# Reshaping a nanobody against a DUF5340 family protein

Our starting design is a 119-residue nanobody, modelled against a helical surface of a DUF5340 family protein from Anthocerotibacteraceae.

Target sequence: MQHMPVPAPILYETLLALLEQQTMDRATREDPKSVSQVQEVIRTLRKALALQKQMEEHWTTQGFLIDHRWS

Starting nanobody: EVQLLESGGGLVQPGGSLRLSCAASGRTISIYIMAWFRQAPGKERELVSEIDRYGNTYYADSVKGRFTISRDNSKNTLYLQMNSLKPEDTAVYYCNAELSSGRRFADYWGQGTLVTVSS

The predicted pose of the binder on its target:
């Protein structure tokens, strides 16, 4: 069985939760000029996760077993 | 669970305006990142605009200055004001709500509303 190791989705979700719920809250209140850059980090992570999900779908069709690490 | 229903799409001439609405039910949208995406036939779905829980907005370059995202938490509704419409804006527009919280990532989509811009 061919395994394809990828980061577990929970790792992305944990980073996004911290950024969206804590970092953005602090930046919005205390450093508004940095908000657009924090938004860009968040958007980049969301896109990375979406791309990974697309690749996982492809690899599954090719017979790989997706191995989410480390959850 | 959040359920999203878009409305306000239709046929409009170039240069015209439309206002899209996304009515949310189930939970308040106040803690979500709300967004509009669009997908033209044969193309990938793309982010048009988003607004976070603090009111910070983002717009794709192709719509800056023409589109305005807003949210009314008391009506649990997201809006997209689209001005100076172009044929390139023709697409199905989707409402999206995203929340990363605790151990669960929540991502909800509406069914879409069609916007056609043609002479």
């Amino acid at each position: 069985m061919q395994h394809m190791p990828v980061p577990a989705p929970i790792l992305y979700e944990t980073l996004l939760a911290l950024l969206e719920q804590q970092t953005m809250d602090r930046a919005t209140r205390e450093d508004p000029k940095s908000v657009s850059q924090v938004q860009e980090v968040i958007r980049t992570l969301r896109k990375a996760l979406a791309l990974q999900k697309q690749m996982e779908e492809h690899w599954t069709t090719q017979g790989f077993l997706i191995d989410h690490r480390w959850s | 669970e959040v359920q999203l229903l878009e409305s306000g799409g239709g046929l409009v001439q170039p240069g015209g305006s439309l206002r899209l609405s996304c009515a949310a039910s189930g939970r308040t949208i106040s803690i979500y990142i709300m967004a509009w995406f669009r997908q033209a036939p044969g193309k990938e779905r793309e982010l048009v605009s988003e607004i976070d829980r603090y009111g910070n907005t983002y717009y794709a370059d192709s719509v800056k200055g023409r589109f305005t995202i807003s949210r009314d938490n008391s009506k649990n509704t997201l809006y997209l004001q689209m001005n100076s419409l172009k044929p390139e804006d023709t697409a199905v527009y989707y409402c999206n709500a995203e929340l990363s919280s605790g151990r669960r990532f929540a991502d909800y989509w509406g069914q879409g509303t069609l916007v056609t811009v043609s002479s």

Residues are numbered sequentially along each chain, not by an antibody scheme. Every structure and outcome here comes from computation rather than laboratory measurement.

All three binding loops take part. In CDR1, Ile33 rests against the target's Glu20 and Arg46. In CDR2, Glu50 forms salt bridges with target Arg43 and Arg46, while Tyr54, Asn56 and Tyr58 cover target Met24, Asp25, Thr28, Val35 and Arg43. In CDR3, Glu98 pairs with target Arg46, Ser100 meets target Leu16, Glu20 and Gln21, and Phe105 lies against target Glu13.

Each trial mutates the nanobody and compares it with the reference, the best design so far.

## What does aspartate 52 to asparagine do?

Predicted affinity is lower. Asp52, in CDR2, only grazes target Met24 and Gln39, and the variant cannot be placed reliably. The mutation removes a negative charge with little change in shape, but such light contacts don't explain the loss.

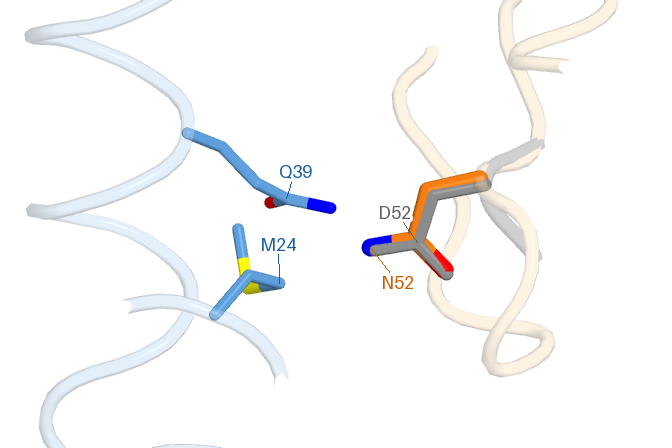
Aspartate 52 to asparagine, overlaid on the earlier pose near Met24 and Gln39, with the old side chain gray, the new one orange and target residues blue. Dashes in these pictures mark polar contacts in a single prediction; the discussion ignores those that don't recur across predictions.

## How does isoleucine 33 to tyrosine fare?

It lowers predicted affinity. Ile33 lies against target Glu20 and Arg46, and with tyrosine no dependable binding pose emerges. An aromatic ring may be too bulky for this spot.

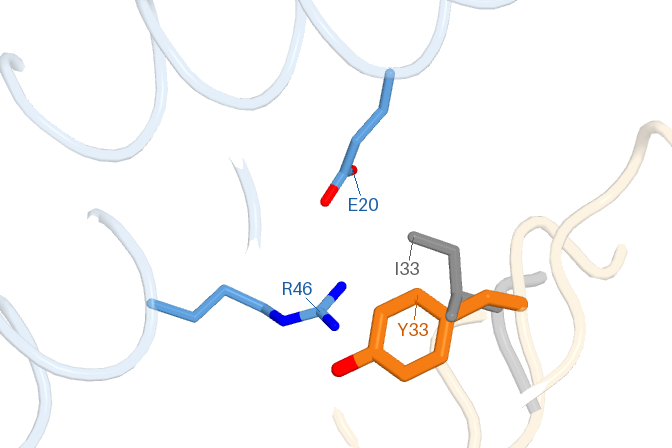
Isoleucine 33 to tyrosine, overlaid on the earlier pose beside target Glu20 and Arg46.

## What about isoleucine 33 to lysine with asparagine 56 to alanine?

The pair has lower predicted affinity, and its pose is uncertain. Lysine brings a positive charge near both Glu20 and Arg46 of the target. Alanine cannot make Asn56's hydrogen bond to target Thr28. Either could be responsible.

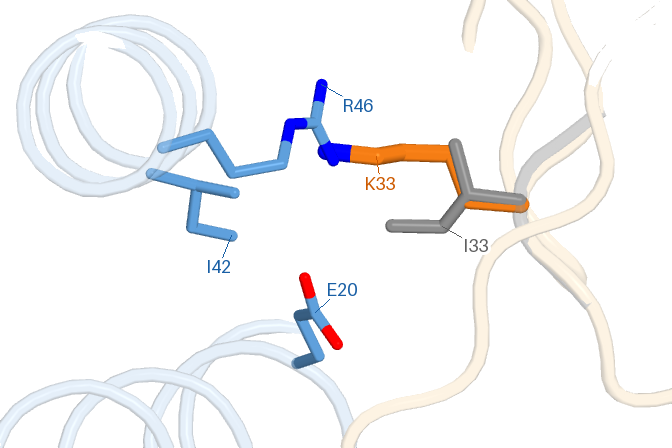
Isoleucine 33 to lysine, overlaid on the earlier pose near target Glu20, Ile42 and Arg46.

## What follows from isoleucine 33 to asparagine, aspartate 52 to tyrosine and serine 100 to threonine?

Predicted affinity is lower, with no trustworthy pose. Position 33 turns polar, position 52 gains a ring, and a branched side chain replaces Ser100, which hydrogen-bonds to target Glu20. Their effects can't be separated.

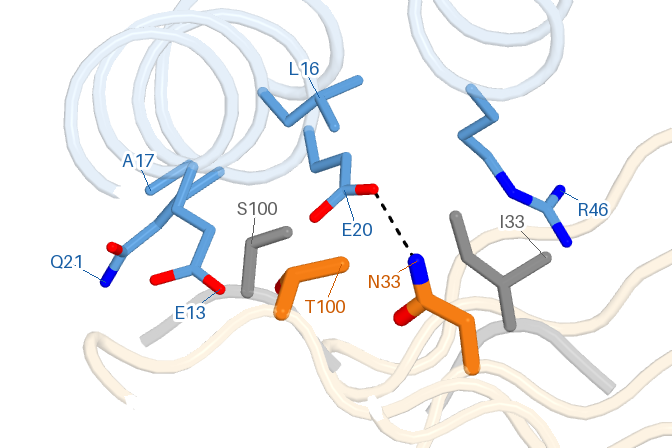
Serine 100 to threonine and isoleucine 33 to asparagine, with target Leu16, Glu20, Gln21 and Arg46.

## How do glutamate 98 to phenylalanine and leucine 99 to arginine compare?

Predicted affinity is higher, and this becomes the reference. In CDR3, Phe98 gives up the salt bridge to target Arg46 but packs against that residue, Leu16 and Glu20. Arg99 brushes target Glu20 and Gln21, where leucine had no stable contact. New hydrogen bonds join Asn96 to target Arg46, and the backbones of Ser100 and Arg104 to target Glu20 and Glu13, respectively.

The ring plausibly suits a patch formed by leucine and the carbon stems of charged side chains, though neither mutation is tested alone.

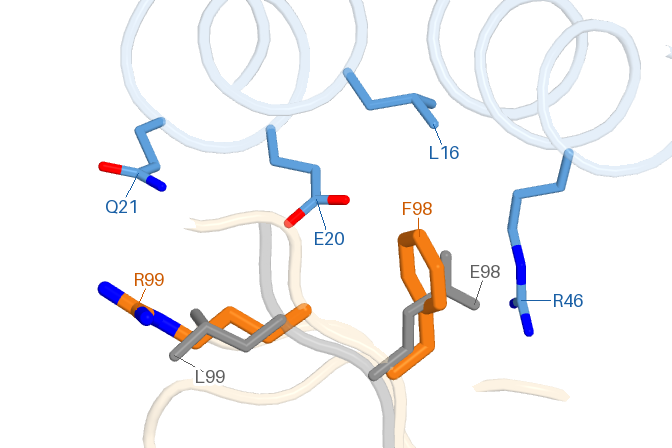
Glutamate 98 to phenylalanine and leucine 99 to arginine, with target Leu16, Glu20, Gln21 and Arg46.

## What does isoleucine 33 to tyrosine do in this setting?

Predicted affinity is much lower. Ile33 now packs only against target Glu20, yet tyrosine again leaves the pose unresolved. Two backgrounds now suggest limited room here.

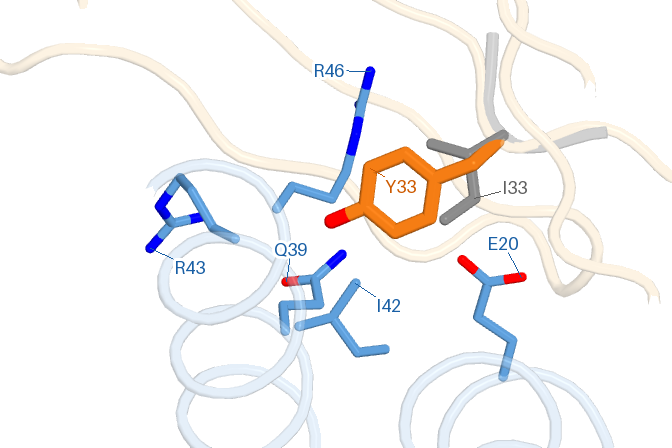
Isoleucine 33 to tyrosine, with target Glu20, Ile42, Arg43 and Arg46.

## What happens with threonine 57 to glycine?

This variant's predicted affinity is lower. The CDR2 backbone hydrogen bond to target Gln39 shifts from position 57 to Asn56, and Gly57 keeps only a faint contact. Asn56 loses its bond to target Thr28, and Tyr54 its bonds to the target backbone at Glu20 and Gln21. Glycine's flexibility may unsettle the loop.

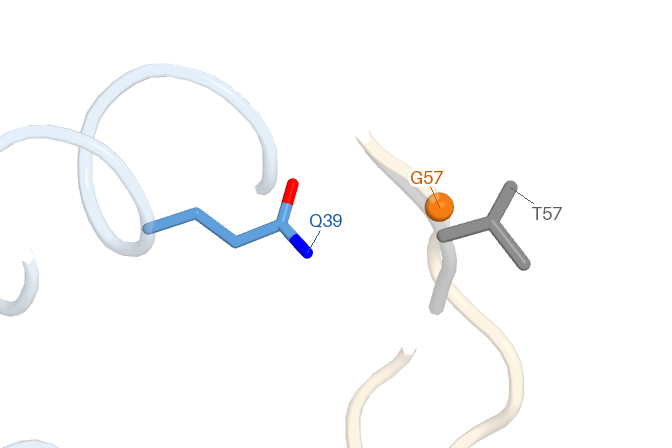
Threonine 57 to glycine beside target Gln39.

## What comes of tyrosine 54 to glycine, threonine 57 to valine and serine 100 to glutamate?

Together they give far lower predicted affinity and no reliable pose. Glycine removes the ring covering target Met24, Asp25 and Thr28, while valine drops Thr57's hydroxyl. Glutamate puts a negative charge near target Glu13 and Glu20, where repulsion is a possible contributor.

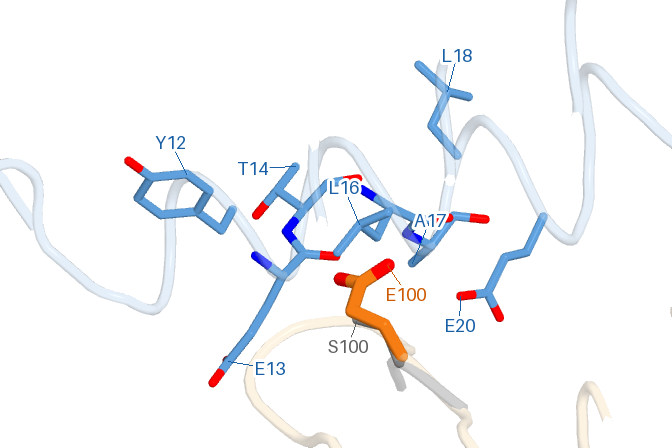
Serine 100 to glutamate, overlaid on the earlier pose near target Glu13, Leu16, Ala17 and Glu20.

## How does asparagine 56 to arginine turn out?

Predicted affinity comes out lower. Asn56 hydrogen-bonds to target Thr28 and rests on Val35, whereas the arginine variant has no well-defined pose. A long, charged side chain may fit poorly against these small, neutral residues.

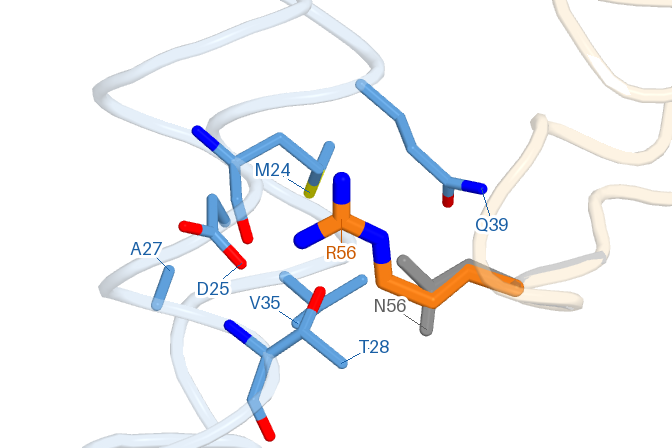
Asparagine 56 to arginine, overlaid on the earlier pose near target Thr28, Val35 and Gln39.

## What about aspartate 52 to glutamate, tyrosine 54 to arginine and arginine 99 to proline?

The combination lowers predicted affinity and leaves the placement in doubt. Positions 52 and 99 had little target contact, though proline could constrain CDR3. Arginine replaces Tyr54's broad ring over target Met24, Asp25 and Thr28. No single cause can be identified.

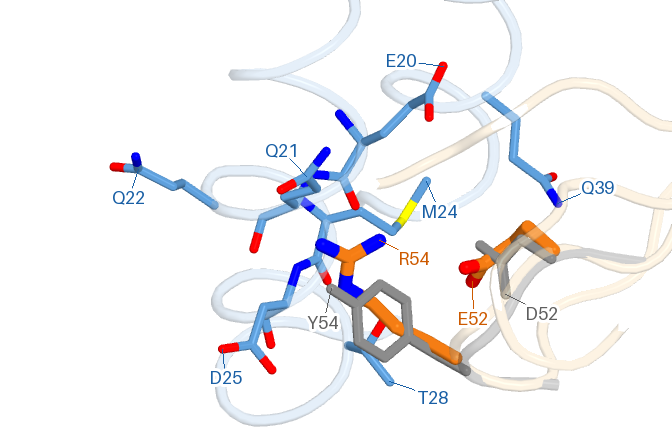
Tyrosine 54 to arginine and aspartate 52 to glutamate, overlaid on the earlier pose near target Met24, Asp25, Thr28 and Gln39.

## What do serine 100 to arginine, glycine 102 to aspartate and arginine 104 to glutamine do?

Predicted affinity is far lower, and no convincing pose is found. In CDR3, arginine may overfill Ser100's place against target Leu16 and Ala17, and Asp102 adds negative charge near target Glu13. Arg104 bonded to that glutamate through its backbone, so the role of its side chain is unclear.

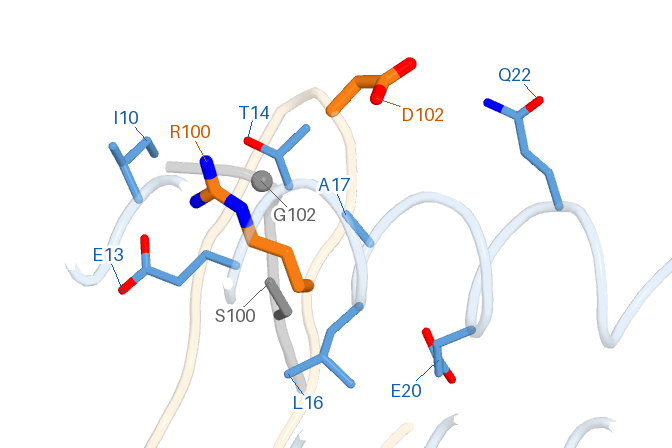
Serine 100 to arginine and glycine 102 to aspartate, with target Glu13, Leu16, Ala17 and Glu20.

## How does glycine 102 to phenylalanine fare?

Predicted affinity is much higher, making this the new reference. Gly102 skimmed target Ile10, Glu13, Thr14 and Ala17, and the ring only grazes Ala17, so direct contact doesn't explain the gain.

Elsewhere, Arg53 hydrogen-bonds to target Gln21, Ser101 packs against that same residue, and Tyr54 bonds to target Asp25. Tyr54's bonds to the target backbone disappear, as does Arg104's bond to target Glu13. Replacing a flexible glycine may help the loops settle differently.

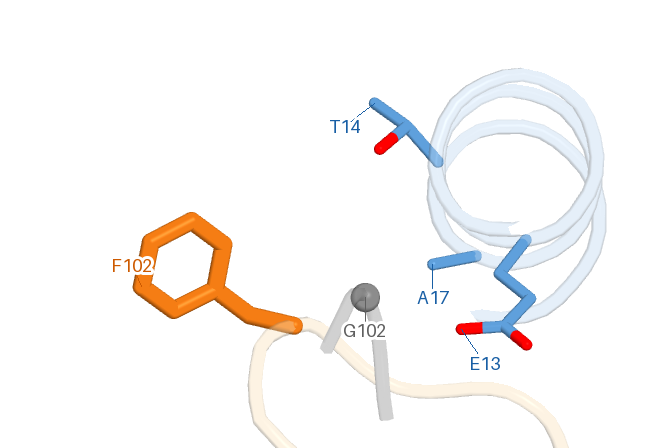
Glycine 102 to phenylalanine, with target Glu13, Thr14 and Ala17.

## What happens with isoleucine 33 to methionine and serine 101 to tyrosine?

The pair's predicted affinity is much lower, with no dependable pose. Ile33 packed against target Glu20, and Ser101 against target Gln21. Both replacements reach farther, so crowding at either site is plausible.

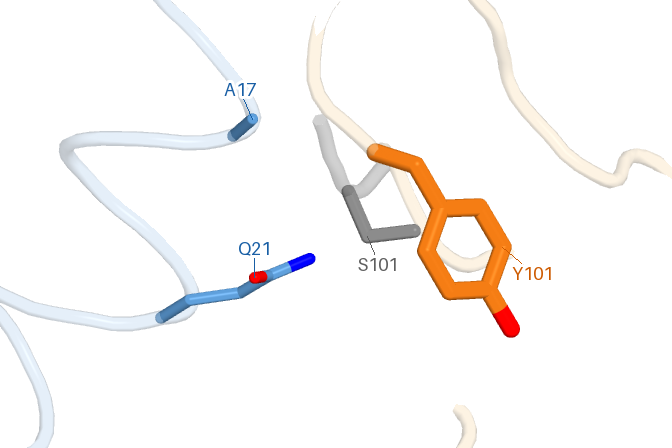
Serine 101 to tyrosine beside target Ala17 and Gln21.

## What does tyrosine 54 to histidine do?

Predicted affinity is about the same, so the reference stays. The smaller ring keeps the hydrogen bond to target Asp25 and the packing on Asp25 and Thr28, but leaves Met24. Gains elsewhere, including a salt bridge from Arg53 to target Asp25, may offset losses such as Phe98's contact with target Leu16.

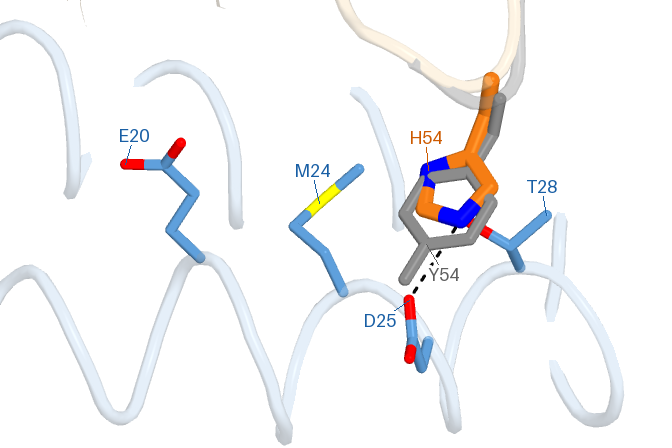
Tyrosine 54 to histidine, with target Met24, Asp25 and Thr28.

## How does isoleucine 33 to leucine compare?

Predicted affinity hardly moves, and isoleucine is retained. Leucine trades packing on target Glu20 for light contacts with Glu20, Ile42 and Arg46, while a few CDR2 hydrogen bonds rearrange. Matching isoleucine's size and hydrophobicity probably explains the tolerance.

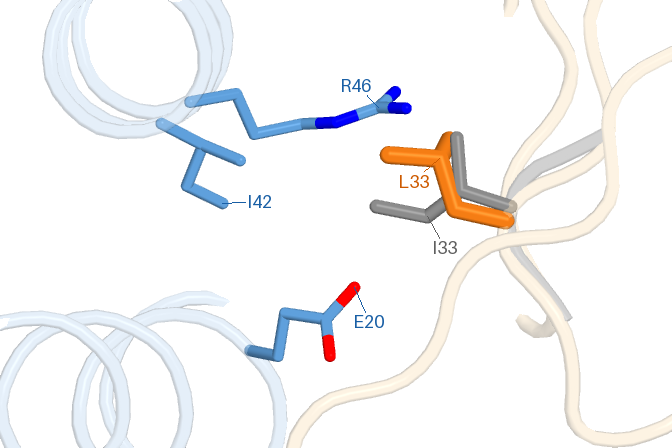
Isoleucine 33 to leucine, with target Glu20, Ile42 and Arg46.

## What follows from isoleucine 33 to alanine, aspartate 52 to asparagine and arginine 99 to valine?

Predicted affinity is far lower. Ala33 scarcely reaches target Glu20, Asn52 keeps aspartate's faint contacts, and Val99 brushes only target Gln21. Tyr54 loses its hydrogen bond to target Asp25, Ser100 its backbone bond to target Glu20, and Glu50 its packing on target Arg43. Smaller side chains at 33 and 99 may leave the interface less supported.

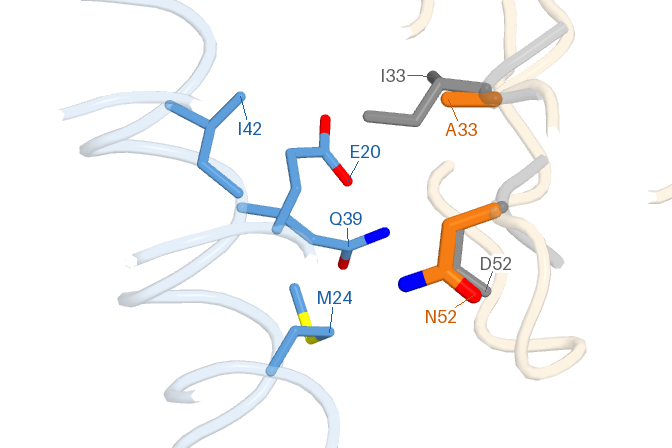
Isoleucine 33 to alanine and aspartate 52 to asparagine, with target Glu20, Met24, Gln39 and Ile42.

## What about asparagine 56 to glutamine, threonine 57 to isoleucine and serine 101 to threonine?

These give higher predicted affinity, and all three enter the reference. The longer Gln56 packs on target Val35 and Gln39 without asparagine's bond to Thr28. Ile57 has no lasting target contact, and Thr101 still rests on target Gln21.

Asp52 gains a hydrogen bond to target Gln39, and Phe102 now packs on target Ala17 and Leu18, although Tyr54 stops packing on target Asp25. A closer overall fit may explain the gain, which belongs to the set.

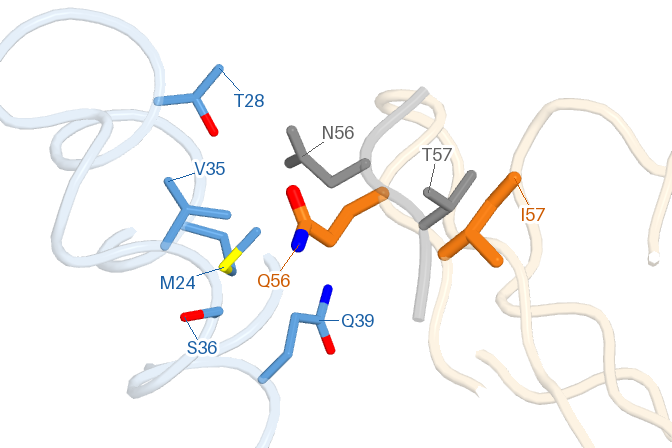
Asparagine 56 to glutamine and threonine 57 to isoleucine, with target Thr28, Val35 and Gln39.

## What does aspartate 52 to asparagine do in this background?

Predicted affinity is essentially unchanged, and aspartate stays. Asn52 loses the hydrogen bond to target Gln39, but Gln56 gains one to target Thr28 and Tyr54 packs on target Asp25 again. This mutation hurt the starting design, so its effect appears to depend on its surroundings.

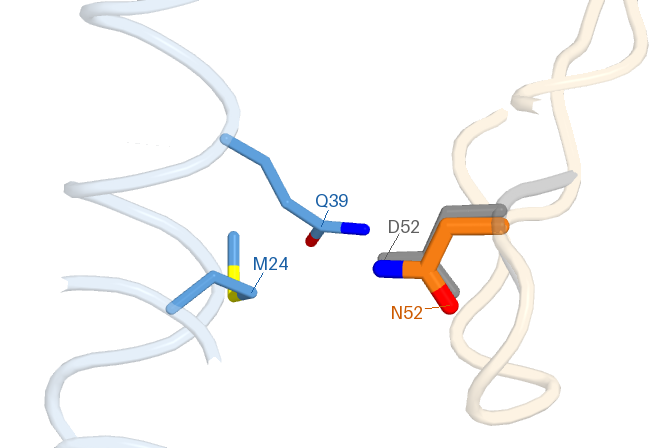
Aspartate 52 to asparagine beside target Met24 and Gln39.

## How does tyrosine 58 to leucine turn out?

Predicted affinity is much lower. Tyr58, in CDR2, lies against target Arg43, and the leucine variant cannot be placed with confidence. An aromatic face can interact with arginine's flat, charged tip, which may be why a merely hydrophobic replacement falls short.

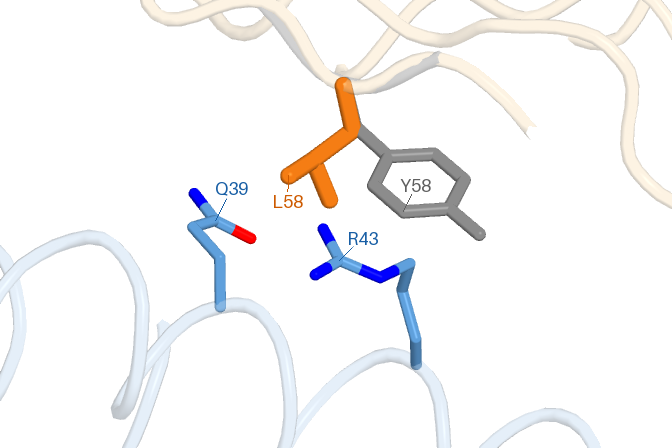
Tyrosine 58 to leucine, overlaid on the earlier pose near target Gln39 and Arg43.

## What this target wants from a binder

The best design carries Gln56, Ile57, Phe98, Arg99, Thr101 and Phe102. Its predicted affinity is far higher than the starting design's, though the modelled interface is only moderately certain.

Final nanobody: EVQLLESGGGLVQPGGSLRLSCAASGRTISIYIMAWFRQAPGKERELVSEIDRYGQIYYADSVKGRFTISRDNSKNTLYLQMNSLKPEDTAVYYCNAFRSTFRRFADYWGQGTLVTVSS

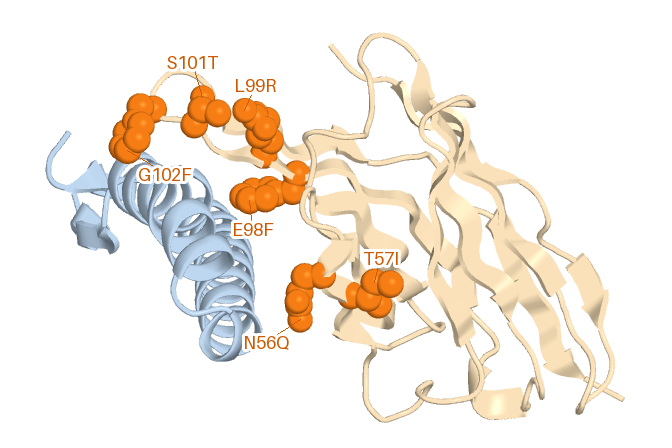
The final complex, with the target pale blue, the binder pale orange and side chains that differ from the start as orange spheres.

The predictions favor aromatic rings along the target's helices: Phe98 against target Leu16 and Arg46, Phe102 against target Ala17, Leu18 and Gln22, and Tyr58 against target Arg43. Position 54, near target Thr28, accepts tyrosine or histidine.

Polar partners complete the modelled interface. Glu50 pairs with target Arg43, while Asn96 and Asp107 engage target Arg46, although none is tested by mutation. A small serine at 100 fits against target Leu16 and Ala17, and a neutral amide at 56 suits target Val35. Near target Glu20, position 33 does best with isoleucine or leucine.

The predictions argue against tyrosine at 33, arginine at 56, glycine at 57 and leucine at 58. Large or charged residues at 100, tyrosine at 101 and aspartate at 102 also look best avoided, though that evidence comes only from combined mutations.